Side-chain replacements in a minibinder against acyl carrier protein phosphodiesterase

The target was a bacterial acyl carrier protein phosphodiesterase.

Target sequence: MGLIMNFLFHLYLSGNDPQLLTGNLMGDFVKGRIGDDYPPRLRNGIVLHRRIDSFAQNHPLFRQSRQRIDPCFGLWRGVLVDMFYDHLLADEWQNWSPEPLQLYLARARGMVEANRIHLPERLASLVPLIFEALLPSYVGLEGVARALERMSARVRRPNPLAGGAPELEKNITGLRDDFREFVPQVQRDVCRFLAEWSSDYRI

Starting binder sequence: MKDKKLKFTEKGLKAMIKQLKIVADQFDYDEEEMVKAFNFLYKKGATVQDFKKELLENFGNSIMVSILLTFIDDLLDNKPEDFID

Predicted complex (target, then binder):
């Protein structure tokens, strides 16, 4: 099963195409090479998921955010930054969208439910939890802490994730500045992706 | 930051393969398949940034990939003896 991380940011970056958004949500549930048996727009959502992760993980601002995290978190620092960026998006949602977060989540869920037949069963069973409890909770520190605890419990080996929420508070000013500068850059990369897809795959 | 070719010494390659096996176990991936995918990408001689991108495109789990990319960054920053110039 895919671990629940940075879903809100991926959904937000997918825009309003239901298949693209659903494919992006599915991204962590598709292992290895992406097959050709998906609808083309949904398949492109899975590709977009990986492109966003590649852009972020290789980006100087994301690496700067990672370096703010206490070294005791070791290899898990990037996982914390991903969670914290979802928090920052949710906490300052009004800066990024005129639509209230709760209305956005209801609309995004509708898009996912319209494509339910394409979801892996495990993801389909999680859709109520994701949209009703998990994503709305990202606005607060308690929600971040609970999400990290859930994530930590699902990893087979001992890991420091459950103790990570204080790092958000300790580094909030720097992380927020990094995030605010990062968002326009990833949005431009998504726009490039979509332009390339339209040019290459039109009927 | 300046993009480097990804070339390991024997010691560095052992460390990388060991980490691949750890994450394969953690995320219930086929260990042999992951090592094969890594060796294929490695033999292509990509730059560090291209190699990181290829890892993301060949594996789907964001957490696993984040761990592997952080490991590579940490090696480059802290263990230059594990790489060939």
């Amino acid at each position: 099963m895919g671990l629940i991380m940075n879903f809100l940011f991926h959904l937000y970056l997918s825009g309003n195409d239901p298949q693209l958004l659903t494919g992006n949500l599915m991204g962590d549930f598709v292992k290895g090479r992406i097959g050709d048996d998906y609808p083309p727009r949904l398949r492109n959502g899975i590709v977009l998921h990986r492109r966003i992760d590649s852009f972020a993980q290789n980006h100087p601002l994301f690496r700067q955010s990672r370096q703010r995290i206490d070294p005791c978190f070791g290899l898990w620092r990037g996982v914390l930054v991903d969670m914290f960026y979802d928090h920052l998006l949710a906490d300052e949602w009004q800066n990024w969208s005129p639509e209230p977060l709760q209305l956005y989540l209801a609309r995004a869920r509708g898009m996912v439910e319209a494509n339910r037949i394409h979801l892996p069963e495990r993801l389909a069973s999680l859709v109520p939890l994701i949209f009703e409890a998990l994503l709305p909770s990202y606005v607060g520190l308690e929600g971040v802490a609970r999400a990290l605890e859930r994530m930590s419990a699902r990893v087979r080996r001992p890991n420091p994730l459950a103790g990570g929420a204080p790092e958000l508070e300790k580094n909030i000013t720097g992380l927020r500045d990094d995030f605010r500068e990062f968002v326009p850059q990833v949005q431009r990369d998504v726009c490039r992706f979509l332009a390339e897809w339209s040019s290459d795959y039109r009927i | 930051m300046k993009d480097k070719k990804l070339k390991f010494t024997e010691k560095g390659l052992k460390a990388m393969i060991k980490q691949l096996k750890i994450v394969a176990d953690q995320f219930d991936y086929d260990e042999e398949e992951m090592v094969k995918a890594f060796n294929f990408l490695y033999k292509k001689g990509a730059t560090v940034q291209d190699f990181k991108k290829e890892l993301l495109e060949n594996f789907g789990n964001s957490i696993m990939v984040s761990i592997l990319l952080t490991f590579i960054d940490d090696l480059l920053d802290n263990k230059p003896e594990d790489f060939i110039d």

All structures, and all judgments of whether a change strengthened, weakened or preserved binding, were computed rather than measured.

With M1R, F71V and D74E introduced, the binder's predicted affinity fell sharply. In binder helix 4, F71 had rested against target L75 and D74 had formed a salt bridge with target R77, while M1 only grazed target R63. Valine offers less nonpolar surface and glutamate moves the charge outward, but the mutant could not be placed reliably on the target, and no single replacement could be blamed. The starting design remained the incumbent, the best so far.

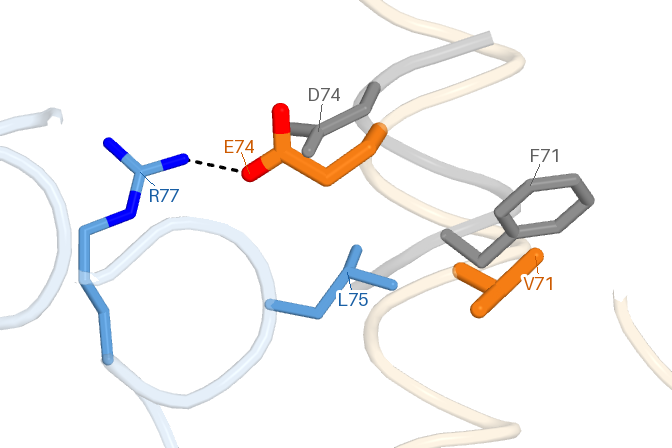
Binder replacements D74E and F71V beside target L75 and R77, with old side chains gray, new ones orange and target residues blue. Only one of the repeated predictions is pictured each time, with dashes for its possible hydrogen bonds; some don't hold up in repeat predictions, and the text doesn't count them.

Should I63S and T70E be made, the prediction ran, recognition of the target would deteriorate severely. Binder I63 had packed against target L3, M5 and V79, and T70, also in helix 4, against target L75. No dependable complex emerged. A charge beside the leucine may have been costly, although its effect was not separated from that of the serine.

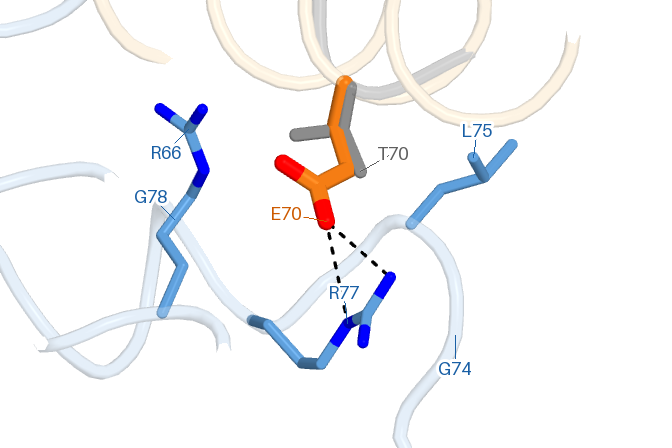
Binder replacement T70E among target R66, G74, L75, R77 and G78.

For the D73S mutant, computed affinity declined. The aspartate in binder helix 4 had formed salt bridges with target R63 and R66, whereas serine kept only a hydrogen bond to R63. A neutral hydroxyl was apparently a poor substitute for a negative charge facing these arginines, and D73 stayed.

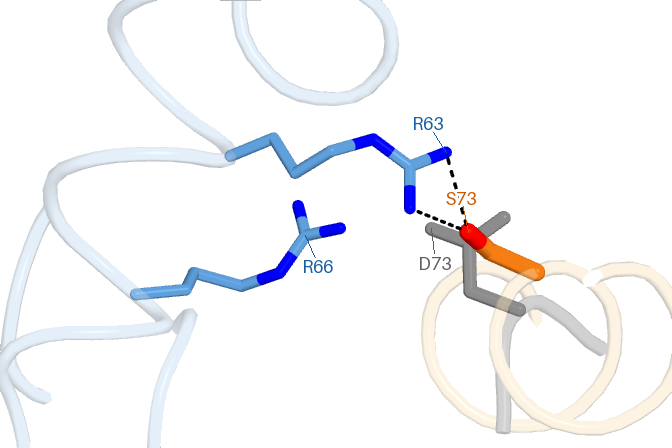
Binder replacement D73S beside target R63 and R66.

F40S, L56N and I63A together made predicted binding much stronger, and this mutant became the incumbent. Binder position 40, in helix 2, had no lasting target contact before or after. In helix 3, L56 had lain against target D53 and S54, a polar surface that may better suit asparagine, which retained the S54 contact. A63 gave up the isoleucine's packing and only brushed target I4 and V79. Meanwhile, in helix 1, binder D25 gained packing on target R157, and binder Q26 gained packing on target V155 and a backbone hydrogen bond with R156. The binder may have settled differently, but the credit belonged to the replacements as a group.

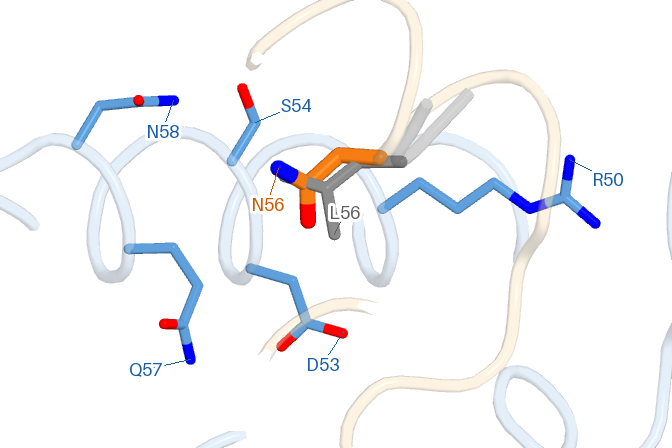
Binder replacement L56N with target R50, D53, S54, Q57 and N58.

Bearing Q26D, A63Y and D73I, the binder was predicted to bind far less strongly. Binder Q26 had engaged target V155 through R157, A63 had sat lightly by target I4 and V79, and D73 had paired with target R66. The mutant had no trustworthy bound structure. Losing the charge at 73 had already proved unfavorable, and a bulky tyrosine at 63 may have added crowding.

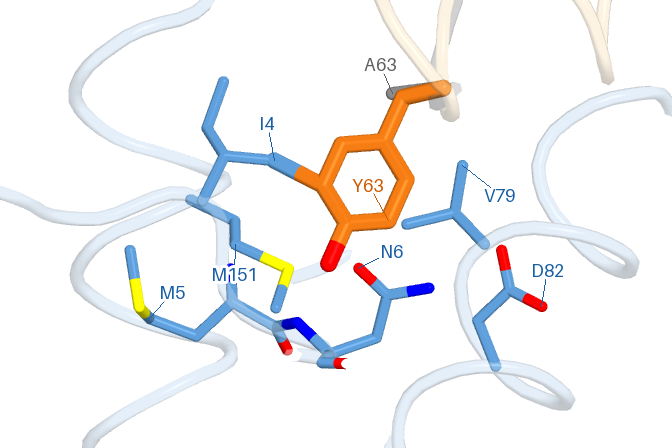
Binder replacement A63Y among target I4, M5, N6, V79, D82 and M151.

With F27Y, S66T and F71R introduced, modelled affinity dropped steeply. Binder F27 had contacted target W76, S66 had skimmed target Q57, G78 and V79, and F71 had covered target L75. The new contacts could not be established. Arginine seemed a poor partner for leucine, but the added hydroxyl at 27 or methyl group at 66 could also have mattered.

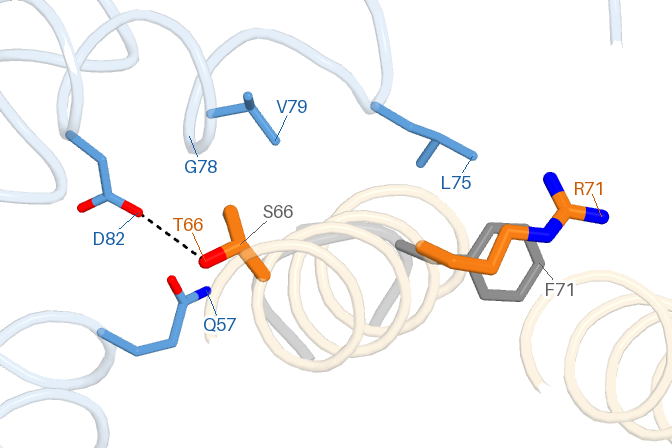
Binder replacements S66T and F71R with target Q57, L75, G78, V79 and D82.

Were F59L made, recognition of the target was expected to continue essentially unaltered. Phenylalanine and leucine alike made only glancing contact from this binder loop to target K31 and G32, suggesting that the aromatic ring contributed little. Binder D25 lost its packing on target R157 without evident cost. The incumbent was retained.

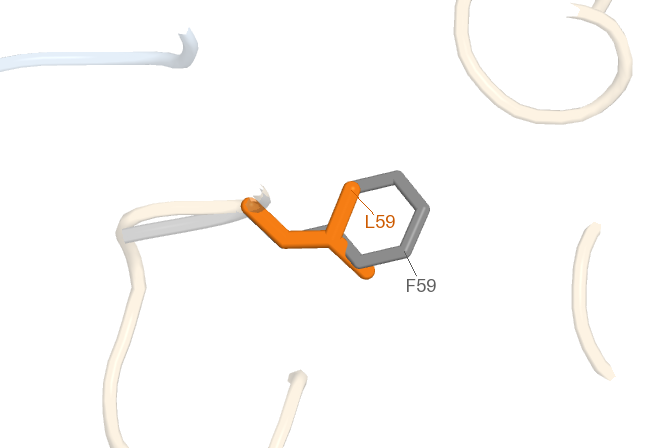
Binder replacement F59L, with no target residue near enough to be drawn.

For the mutant combining Q26I and F59L, predicted affinity held steady. Binder I26 still packed against target V155 and R157 but lacked the backbone hydrogen bond to R156, and L59 remained peripheral. Binder N58 gained a backbone hydrogen bond with target G32, while the salt bridge from binder D28 to target R156 and some helix 1 packing disappeared. Gains and losses may have balanced, and neither replacement was kept.

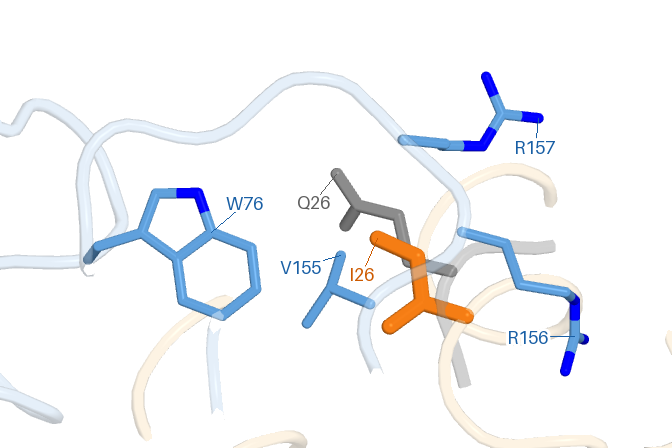
Binder replacement Q26I beside target W76, V155, R156 and R157.

I22W and S62M made computed binding far weaker. In binder helix 4, S62 had hydrogen bonded to target D28, H49 and D53. Methionine preserved the backbone bond to D28 but exchanged the side-chain bonds for packing on target M5, D53 and D82. In helix 1, I22 had scarcely reached target R157, whereas W22 lay against target W76. The likeliest cause, though not isolated, was the loss of a small hydroxyl from a site lined with polar groups.

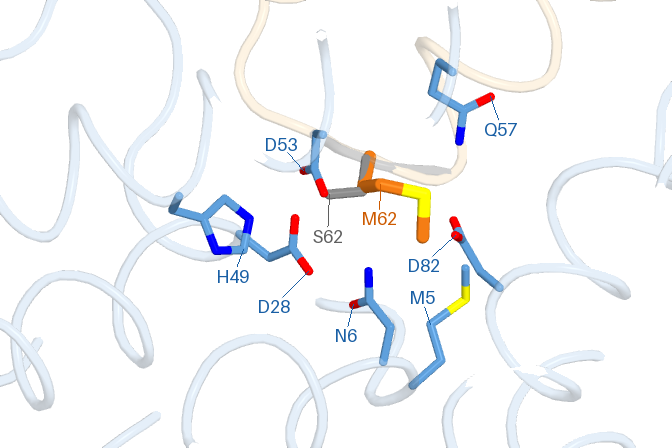
Binder replacement S62M among target M5, D28, H49, D53 and D82.

Bearing L69S, the binder was predicted to bind more strongly, and the mutant took over as incumbent. Serine, like leucine, contacted target Q57 from helix 4. The gains appeared in helix 3, where binder Q49 formed a backbone hydrogen bond to target N58, binder K52 bonded to the backbone of target Q57, and binder K53 met target S54. Binder Q26 lost its backbone bond with target R156. A smaller, polar residue may have let the neighboring helix approach this polar surface.

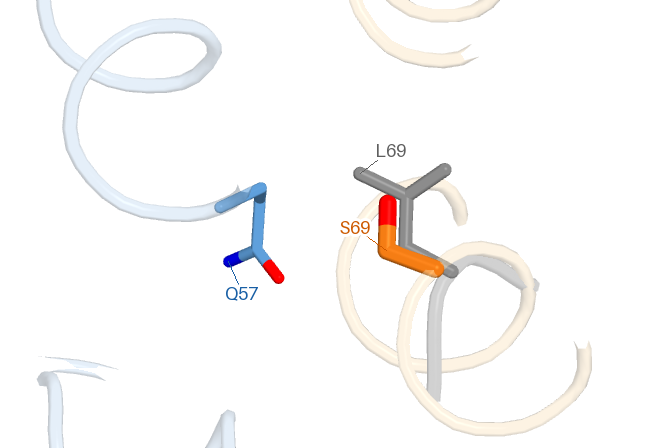
Binder replacement L69S beside target Q57.

With Y29Q introduced, expected affinity stayed about level. The tyrosine, in a binder loop, had leaned on target K31, which glutamine hardly reached. Elsewhere, binder Q19 picked up target L75, and the contacts around target N58 were rearranged. The ring seemed dispensable, but the replacement offered no advantage and was not carried forward.

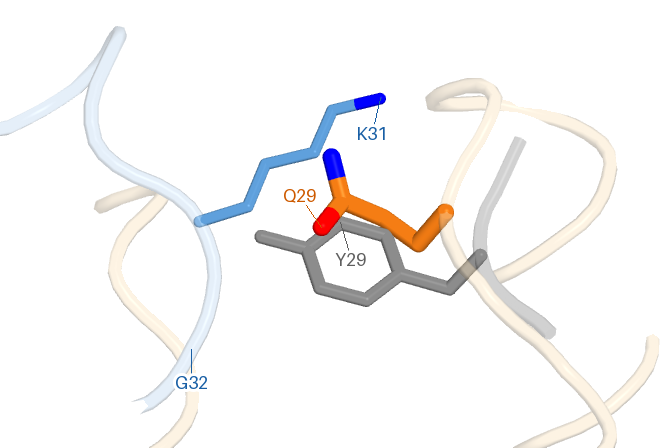
Binder replacement Y29Q beside target K31 and G32.

Were K52R made, recognition was predicted to deteriorate. Binder K52 had bonded to the backbone of target Q57 and packed against target N58. Arginine instead hydrogen bonded to N58, and its positive charge remained near target R63. The contacts from binder Q49 to target N58 and from binder K53 to target S54 suffered too, which perhaps outweighed a new backbone bond between binder N58 and target R33. The incumbent stood.

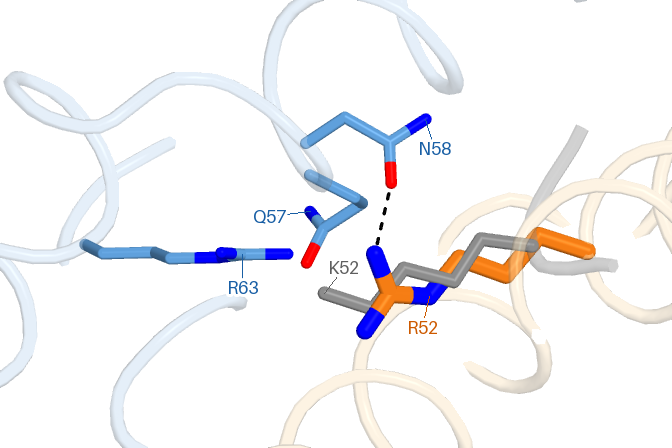
Binder replacement K52R with target Q57, N58 and R63.

For the mutant pairing F59L with D85E, modelled affinity was little changed. In this incumbent, binder F59 shared a backbone hydrogen bond with target G32, whereas L59 only brushed target V30, K31, G32 and R50. Binder Q26 regained its backbone bond with target R156, possibly in compensation. The binder's terminal residue, 85, made no persistent contact as either acid. Both replacements were set aside.

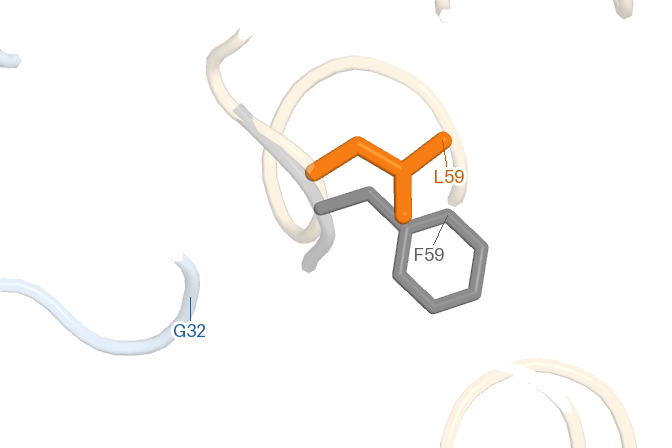
Binder replacement F59L beside target G32.

M16L and K52R made predicted binding stronger, and both passed into the new incumbent. Binder position 16, in helix 1, had no stable target contact in either form, and R52 lost the lysine's contacts with target Q57 and N58 while staying near R63. Other helix 3 contacts lapsed, but helix 1 gained: binder Q19 met target L75, binder F27 met target V155, and the backbone bond from binder Q26 to target R156 returned. Since K52R alone had been unfavorable on the same background, M16L appeared responsible, by itself or in concert with arginine. It may have adjusted the binder's internal packing, although the contacts did not reveal how.

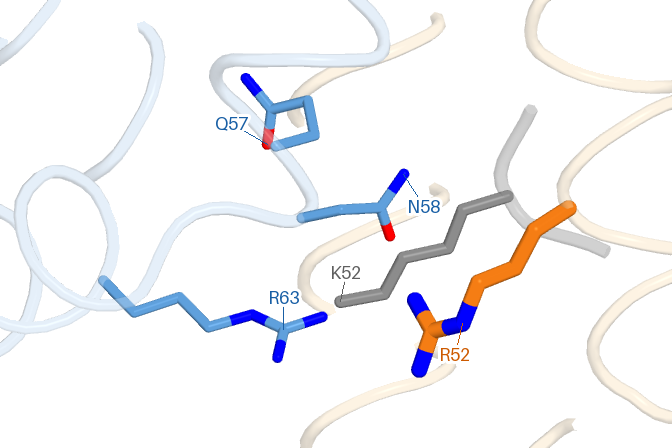
Binder replacement K52R near target Q57, N58 and R63.

Bearing N56Y, the binder was computed to bind with about the same strength. Asparagine had touched target S54, and tyrosine extended that packing to target Q57 and N58, with a hydrogen bond to the latter. The contacts did not explain why this broader footprint brought no benefit. N56 was retained.

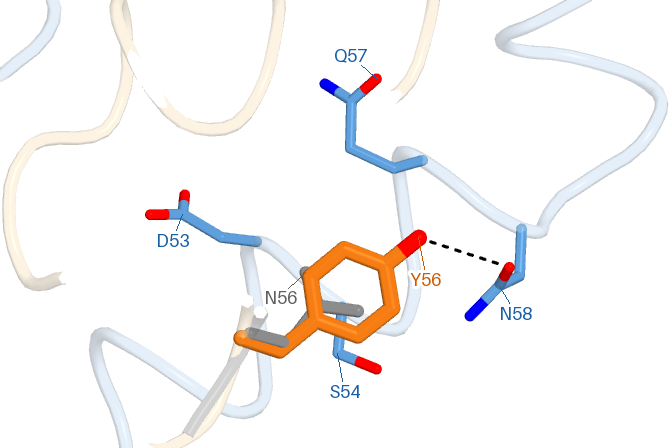
Binder replacement N56Y with target D53, S54, Q57 and N58.

With E57Q introduced, predicted affinity held steady. This residue in binder helix 3 hydrogen bonded to target R50 through its backbone both before and after, which probably explained why removing the side-chain charge mattered so little. The incumbent kept its glutamate.

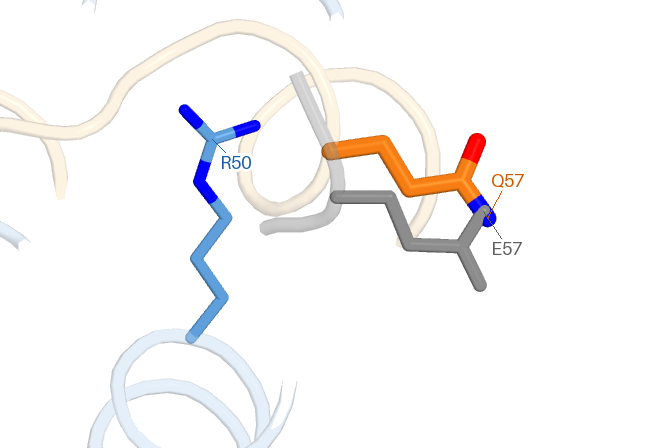
Binder replacement E57Q beside target R50.

Were V65Y made, recognition was expected to remain much as before. In binder helix 4, valine had only just reached target Q57, while tyrosine spread across target D53, S54 and Q57. Binder N56 shifted from target S54 to R50, and binder S66 gained a hydrogen bond to target Q57. Again, added aromatic contact on this polar surface brought no clear return, perhaps because burying polar groups costs them their bonds to water. The replacement was not adopted.

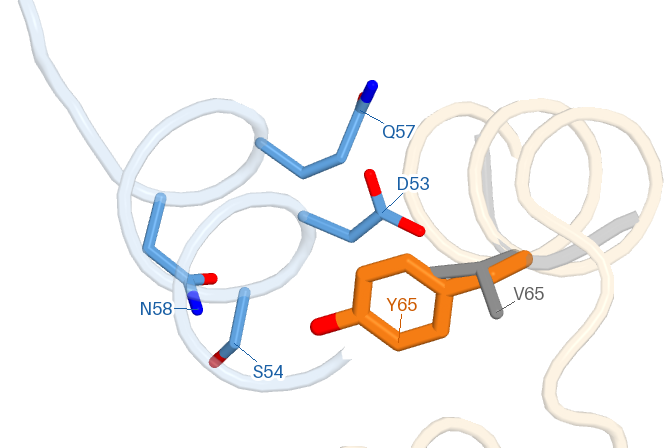
Binder replacement V65Y with target D53, S54, Q57 and N58.

The best design overall carried M16L, F40S, K52R, L56N, I63A and L69S. It ranked far above the starting design, and its interface was predicted with confidence.

Final binder sequence: MKDKKLKFTEKGLKALIKQLKIVADQFDYDEEEMVKAFNSLYKKGATVQDFRKELNENFGNSAMVSILSTFIDDLLDNKPEDFID

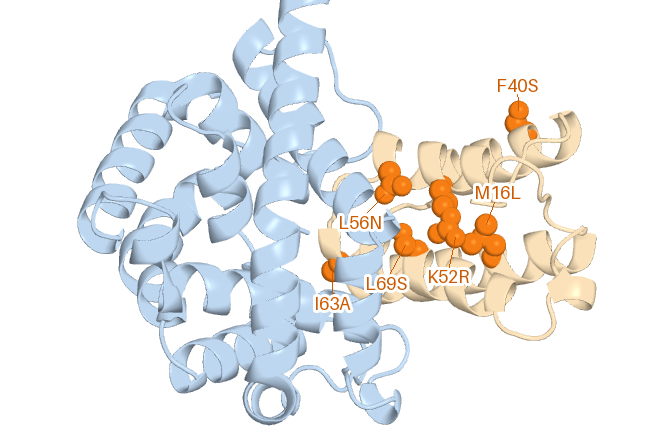
The whole final complex, with the target pale blue, the binder pale orange and side chains that differ from the start as orange spheres.

Taken together, the predictions favored a binder whose helix 4 matched the target's mixed chemistry. That meant a small hydroxyl at binder position 62 for target D28, H49 and D53, acids at 73 and 74 for target R63, R66 and R77, and uncharged packing from binder I67, T70 and F71 around target L75. Of these, only the acid at 73 was tested alone. Helix 1 and the following loop supported the interface, with binder D25 and D28 pairing with target R157 and R156, and binder Q26 and F27 packing near target V155.

The predictions also favored small or polar residues near the target helix running from D53 to N58: serine at binder position 69 and, as part of a group with A63 and S40, asparagine at 56. Tyrosine at 56 or 65 was tolerated without benefit, and arginine at 52 was favored only alongside L16. They argued against removing the charge at 73 and, on the weaker evidence of combined replacements, against bulky residues at 62 or 63, charges facing target L75, and loss of the aromatic ring at 71.